The target is an SsgA family sporulation/cell division regulator from Actinomycetes.

Target sequence: MEAEYYSAVSEDGDRIEDPSEDALFMMIGDLDGTDNTFLAVRPAGGASGWSVSVTLLDGGRFEVVRRDTARDEHEVTVSASPNDIARELTIWLAARDTGAR

Starting nanobody, numbered sequentially along the chain: QVKLEESGGGLVQAGRSLRLSCAASEHSGPFDRMGWFRQAPGKERESVAVIYILERSTSYADSVKGRFTISRDNAKKTLYLQMNSLKPEDTAVYYCAAGPLGDDEFTSWGQGTQVTVSS

Modelled complex:
Amino acid sequence: MEAEYYSAVSEDGDRIEDPSEDALFMMIGDLDGTDNTFLAVRPAGGASGWSVSVTLLDGGRFEVVRRDTARDEHEVTVSASPNDIARELTIWLAARDTGAR
Amino acid sequence: QVKLEESGGGLVQAGRSLRLSCAASEHSGPFDRMGWFRQAPGKERESVAVIYILERSTSYADSVKGRFTISRDNAKKTLYLQMNSLKPEDTAVYYCAAGPLGDDEFTSWGQGTQVTVSS
């Protein structure tokens, strides 16, 4: 099934089209320090202009990078909570879909 | 700041092999692409090999296909270029480069390592 809004891809190749908050939470939880160290969320259809990455750091923390060149946004934050990250990303991504369309 | 450092260059006879390494010393967000470029005297810099991390694919210049192999150690964030069956035409300064997620360009560059292939 083709993604309608965006897709999430992890470094190990796992891919979820139009992921739910719960799906993002699970993908963040699957990150490790060796072969699956980050995931990215990108616009559907290979469009560019915005992206998200979530990278596992030492000590169980995550670096979240949100970039949207159309809005001149580039934020780097660090969080220890996959649950909070998934929630905040879902809100942020919803704002991309509205603006991108 | 991201720093890229190449190593493994040198003088080698044609037909022999070299392995180049590129270490990233700092990270802020992951790279979407990493690659090797080269510049021979009097020529423009050209792409040699690129790895596209999330697509899990590679591309090579036609002149090196079958002889060169790009690879990455994910845990160490180290990029490699195995160069087999070297020819005098491979003589160049080789550069490691990386591009961040969400950008289609290579924005971080190493200082380069010289590879000289003698007949």

All structures and outcomes here are computed predictions, and none has been checked by experiment.

What does L101V, in the binder's CDR3, do to the interaction with the target?

Prediction: It tightens the interaction greatly. Leu101 rests on the target's strand residues Ala40, Ser51 and Ser53. Valine keeps Ala40 and Ser53 but trades Ser51 for Phe38. A shorter, branched side chain probably sits more snugly here, with the aromatic ring as a better nonpolar partner than serine. This design becomes the current lead.

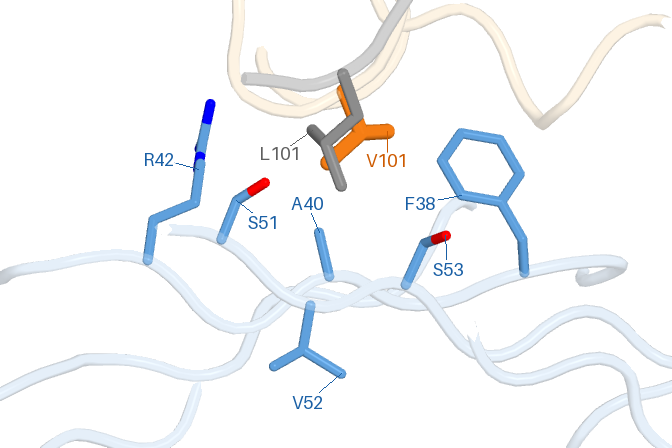
L101V beside target Phe38, Ala40, Ser51 and Ser53, with the old side chain gray, the new one orange and target residues blue. Throughout, dashed lines are the polar contacts of just the one model drawn; a bond that most other predictions lack is treated as absent in the text.

Does L54Y, in CDR2, impair binding?

Prediction: Yes, severely. The binder's Leu54 lies against the target's Val9 and Phe38, a hydrophobic pairing. With tyrosine, the complex cannot be placed reliably, so there are no new contacts to interpret. The ring may simply be too bulky. Leucine stays.

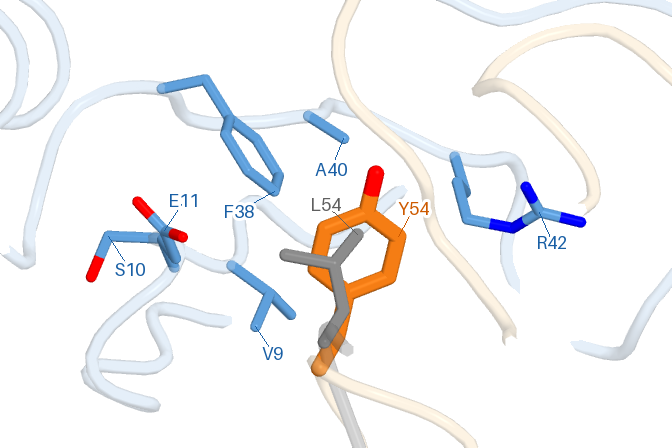
L54Y with target Val9, Phe38 and their neighbours.

Is R56G, also in CDR2, affinity-enhancing, affinity-reducing or affinity-neutral?

Prediction: Affinity-reducing. Arg56 reaches an acidic target loop, hydrogen bonding to the backbone of Glu11 and leaning on Asp12. Glycine makes no lasting contact, and the binder's Ile53 also leaves target Phe38. A new salt bridge from binder Glu55 to target Arg42 apparently cannot cover these losses, and the edit is dropped.

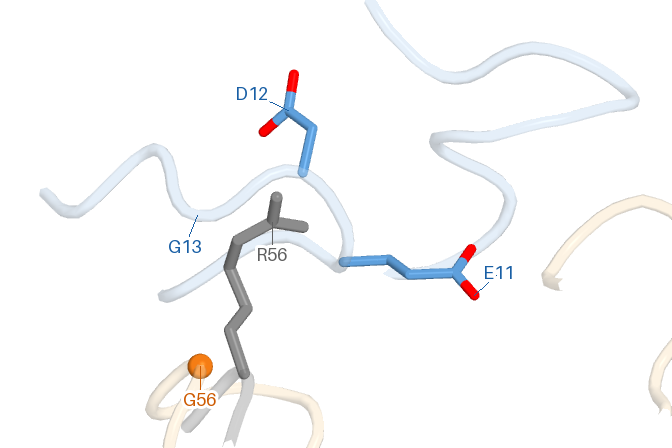
R56G with target Glu11, Asp12 and Gly13.

How does L54S affect the thermodynamic favourability of binding?

Prediction: It falls sharply. Again, no dependable arrangement of the complex emerges. Serine is small and polar, and presumably cannot cover the target's Val9 and Phe38 as leucine does. The current lead is unchanged.

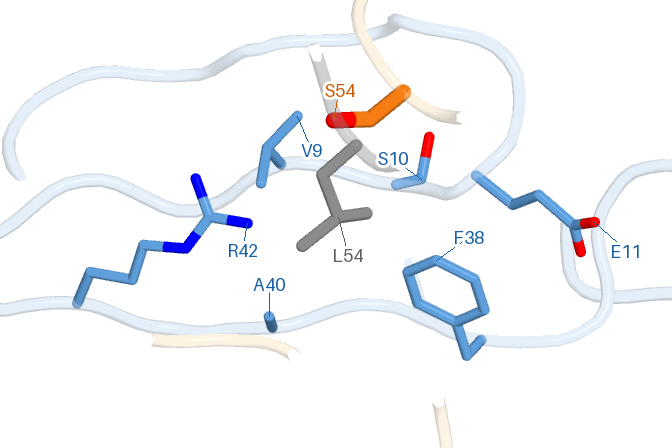
L54S with target Val9, Phe38 and nearby residues.

What do P30N in CDR1 and I53R in CDR2 together do to the interaction?

Prediction: They loosen it. Binder Pro30 sits on the target's Phe38 and Ser53, whereas asparagine touches Val65 instead. Binder Ile53 contacts target Glu11 and Phe38; arginine keeps Phe38, forms a salt bridge with Glu11 and hydrogen bonds to Thr37. The binder's framework Asn74 also gains hydrogen bonds to target Glu11 and the Thr34 backbone, and meets Thr37. These polar gains may not repay the lost proline packing, though neither edit can be blamed alone. Both are discarded.

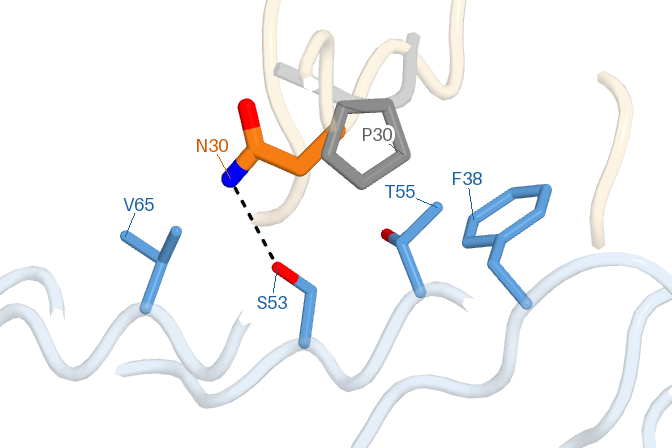
P30N with target Phe38, Ser53, Thr55 and Val65.

Is binding impaired by D32W, in CDR1?

Prediction: Yes, badly. Asp32 forms a salt bridge with the target's Arg42, while tryptophan only lies against it. Binder Arg56 also loses target Asp12, and binder Val101 loses target Ala40, which suggests that the large ring disturbs the fit well beyond its own position. Aspartate stays.

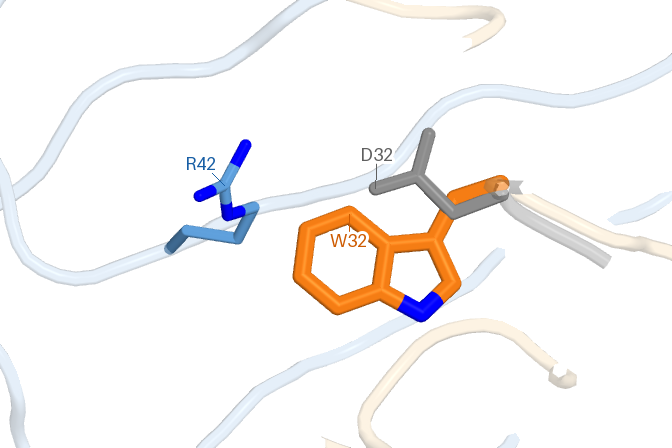
D32W with target Arg42.

How would you categorise S28H, in CDR1: affinity-enhancing, affinity-reducing or affinity-neutral?

Prediction: Affinity-enhancing. Ser28 has no persistent contact with the target. Histidine hydrogen bonds to the target's Glu63 and rests on Val76, so its ring seems to offer both a polar group and a flat face where serine falls short. In CDR3, Asp103 also gains a salt bridge with target Arg67. The current lead now carries L101V and S28H.

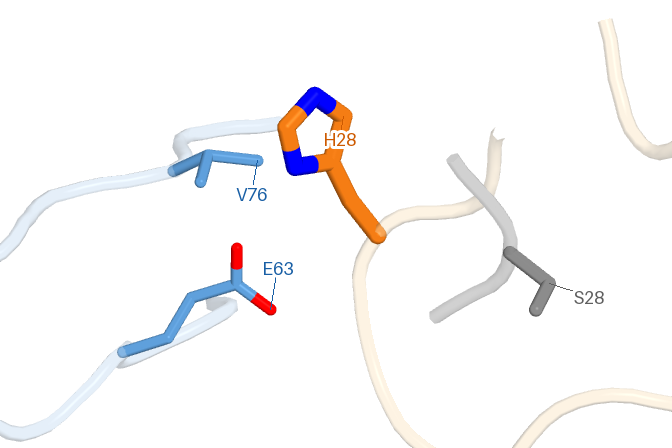
S28H with target Glu63 and Val76, the old binder overlaid on the new pose.

What happens to the favourability of binding with L54V?

Prediction: It drops steeply. Valine touches the target's Val9 and Phe38 just as leucine does, and binder Asp104 even gains a salt bridge with target Arg42, so the contacts do not explain the drop. With tyrosine and serine also faring poorly, the position seems to need leucine's particular length and shape. Leu54 is retained.

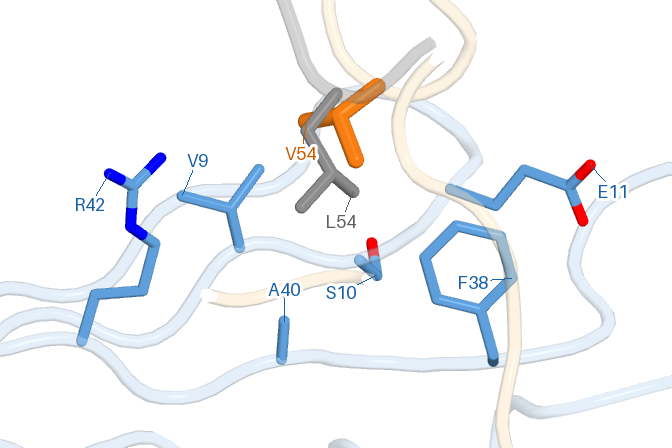
L54V with target Val9, Phe38 and Arg42.

What does V101I do to the interaction?

Prediction: It loosens it. In the current lead, Val101 packs against the target's Phe38 and Ala40 and makes a backbone hydrogen bond to Arg67. Isoleucine keeps Ala40 and Arg67, adding contact with Arg42 and a backbone hydrogen bond to Ser51, but it loses Phe38. Leucine misses Phe38 too, so valine's advantage plausibly lies in being compact enough to settle against that ring. Valine stays.

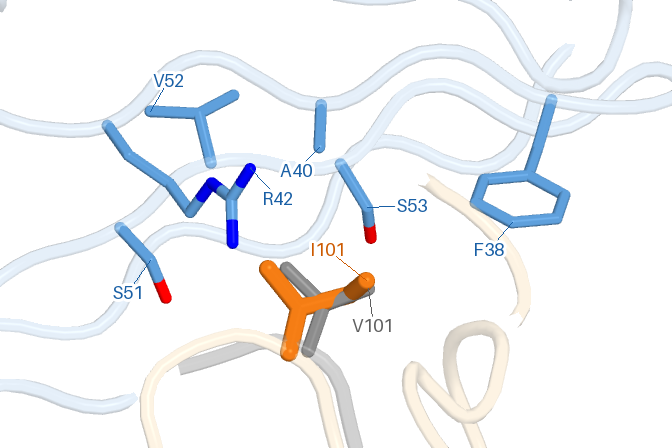
V101I with target Phe38, Ala40, Arg42 and Ser51.

Does R56Y impair binding?

Prediction: Yes, binding is impaired. Tyrosine preserves arginine's hydrogen bond to the backbone of target Glu11 and spreads across Glu11, Asp12 and Gly13, while binder Glu55 pairs with target Arg42. The contacts alone would not suggest a loss. Tyrosine and glycine both lack a positive charge, however, which may be what this acidic loop prefers. Arginine is kept.

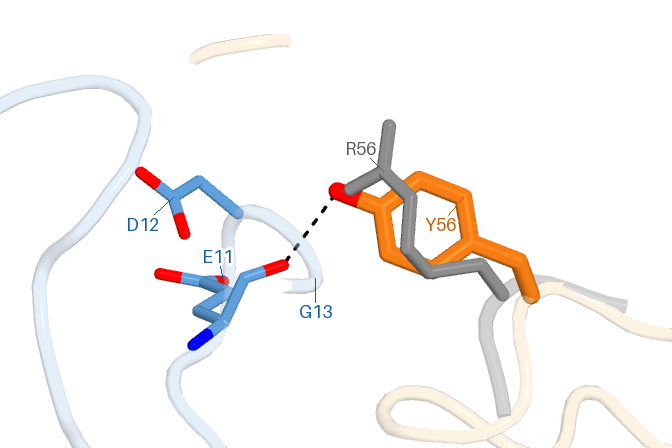
R56Y with target Glu11, Asp12 and Gly13.

Where does I53Y belong: affinity-enhancing, affinity-reducing or affinity-neutral?

Prediction: Strongly affinity-reducing. Both isoleucine and tyrosine touch the target's Phe38, so the contacts leave the result unexplained. The wider ring may fit poorly among the binder side chains gathered there. The current lead keeps Ile53.

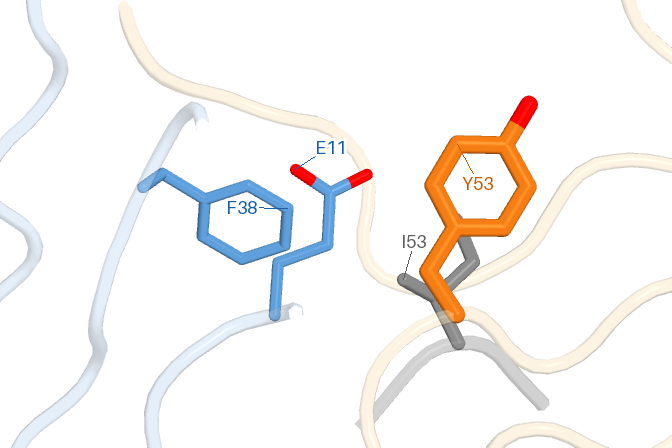
I53Y with target Glu11 and Phe38.

How is the thermodynamic favourability of binding affected by H28I?

Prediction: It goes down. Histidine's hydrogen bond to target Glu63 and its contact with Val76 both vanish, and isoleucine, like the original serine, finds no steady partner. Hydrophobic bulk alone appears insufficient here, so histidine stays.

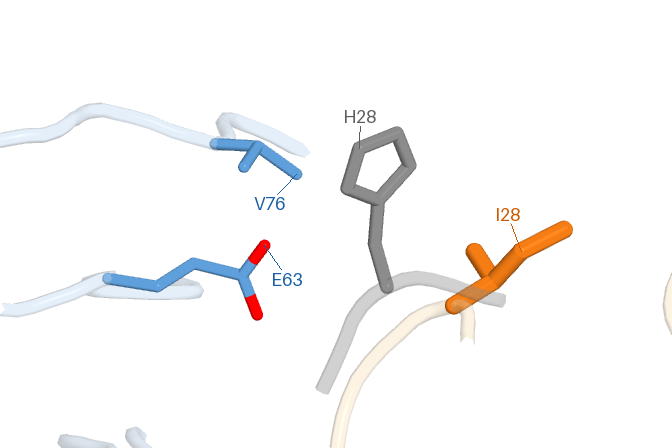
H28I with target Glu63 and Val76.

What does D32E do to the interaction with the target?

Prediction: Nothing notable; the interaction holds. Glutamate forms the same salt bridge with target Arg42 as aspartate, and the long, flexible arginine can probably accommodate the extra methylene. With no clear gain, the edit is not carried forward.

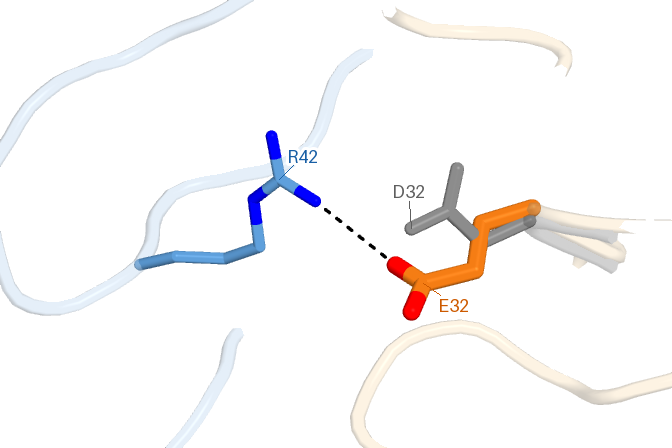
D32E with target Arg42.

Does D103Y, in CDR3, impair binding?

Prediction: No; binding is left about as it was. Aspartate's salt bridge with target Arg67 gives way to tyrosine lying against the same residue. Aromatic rings often pair well with arginine, so one interaction may be standing in for the other. The current lead keeps Asp103.

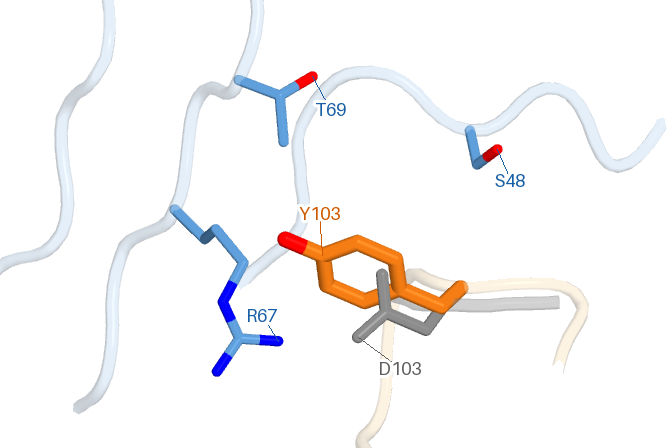
D103Y with target Ser48, Arg67 and Thr69.

Is P30G affinity-enhancing, affinity-reducing or affinity-neutral?

Prediction: Affinity-reducing, by a wide margin. Proline packs against the target's Phe38 and Ser53, while glycine only grazes Ser53 and Thr55. Binder Arg56 also loses target Asp12. Binder Glu55 and Pro100 gain contacts with target Arg42 and Arg67 respectively, without rescuing the design. Proline likely supplies both a nonpolar surface and stiffness in CDR1, and it stays.

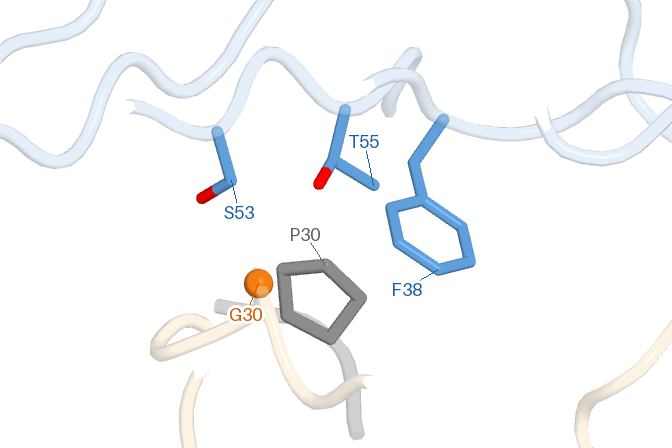
P30G with target Phe38, Ser53 and Thr55.

How do D32N in CDR1 and P100L in CDR3 together affect the favourability of binding?

Prediction: It goes up. Asn32 gives up the salt bridge and only brushes target Arg42, while Leu100, like proline before it, scarcely meets target Arg67. The gains appear in CDR2, where Leu54 now also touches Arg42 and Glu55 takes over the salt bridge, although Arg56 loses target Asp12. The loops may be settling differently, but the Glu55 bridge also appears in poorer designs, so it is not a sufficient explanation. Neither edit can be credited alone, and both join the current lead.

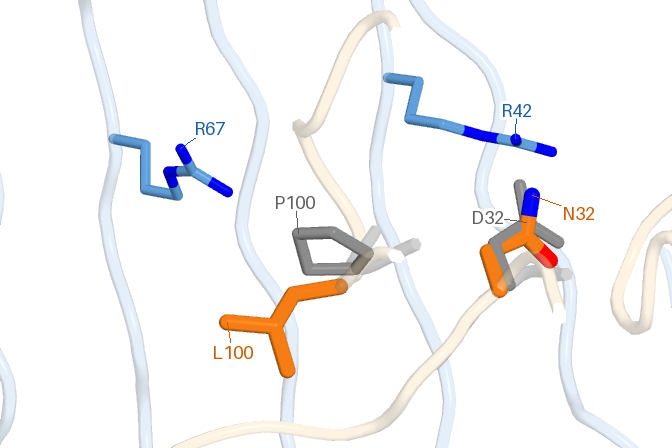
D32N and P100L with target Arg42 and Arg67.

The best design overall carries S28H, D32N, P100L and L101V. It is predicted to bind far better than the starting nanobody, and its interface is modelled with confidence.

Final sequence: QVKLEESGGGLVQAGRSLRLSCAASEHHGPFNRMGWFRQAPGKERESVAVIYILERSTSYADSVKGRFTISRDNAKKTLYLQMNSLKPEDTAVYYCAAGLVGDDEFTSWGQGTQVTVSS

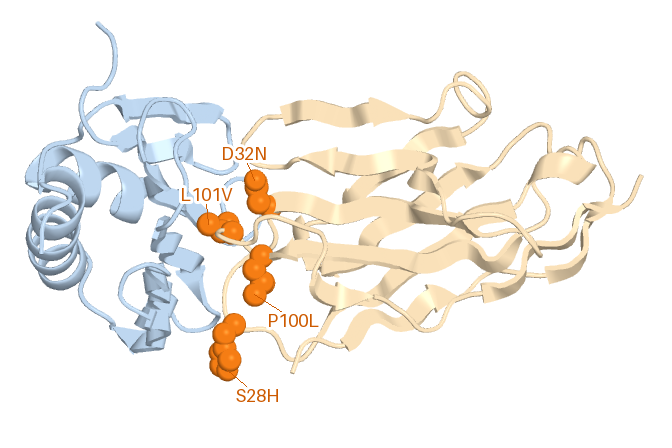
The whole final complex, with the target pale blue, the binder pale orange and the side chains that differ from the start as orange spheres.

So what does this target want from a binder? The predictions favour closely fitted nonpolar side chains on the strand surface around the target's Phe38, Val9 and Ala40: proline at binder position 30, isoleucine at 53, leucine at 54 and valine at 101.

Around that core, they favour histidine at binder position 28, which joins the Gly29 backbone in hydrogen bonding to target Glu63, and arginine at 56, which works alongside framework Arg72 at target Glu11. Target Arg42 pairs with an acidic side chain, from binder position 32 or, in the final design, from Glu55, with Asn32 and Leu100 supported only as a pair. Target Arg67 takes a backbone hydrogen bond from binder Val101 and accepts either aspartate or tyrosine at 103.

The predictions argue against large aromatic rings at binder positions 32, 53, 54 and 56, glycine at 30 or 56, and isoleucine at 28. Even conservative swaps, such as valine at 54 or isoleucine at 101, carry a predicted cost, and extra contacts do not reliably make up for it.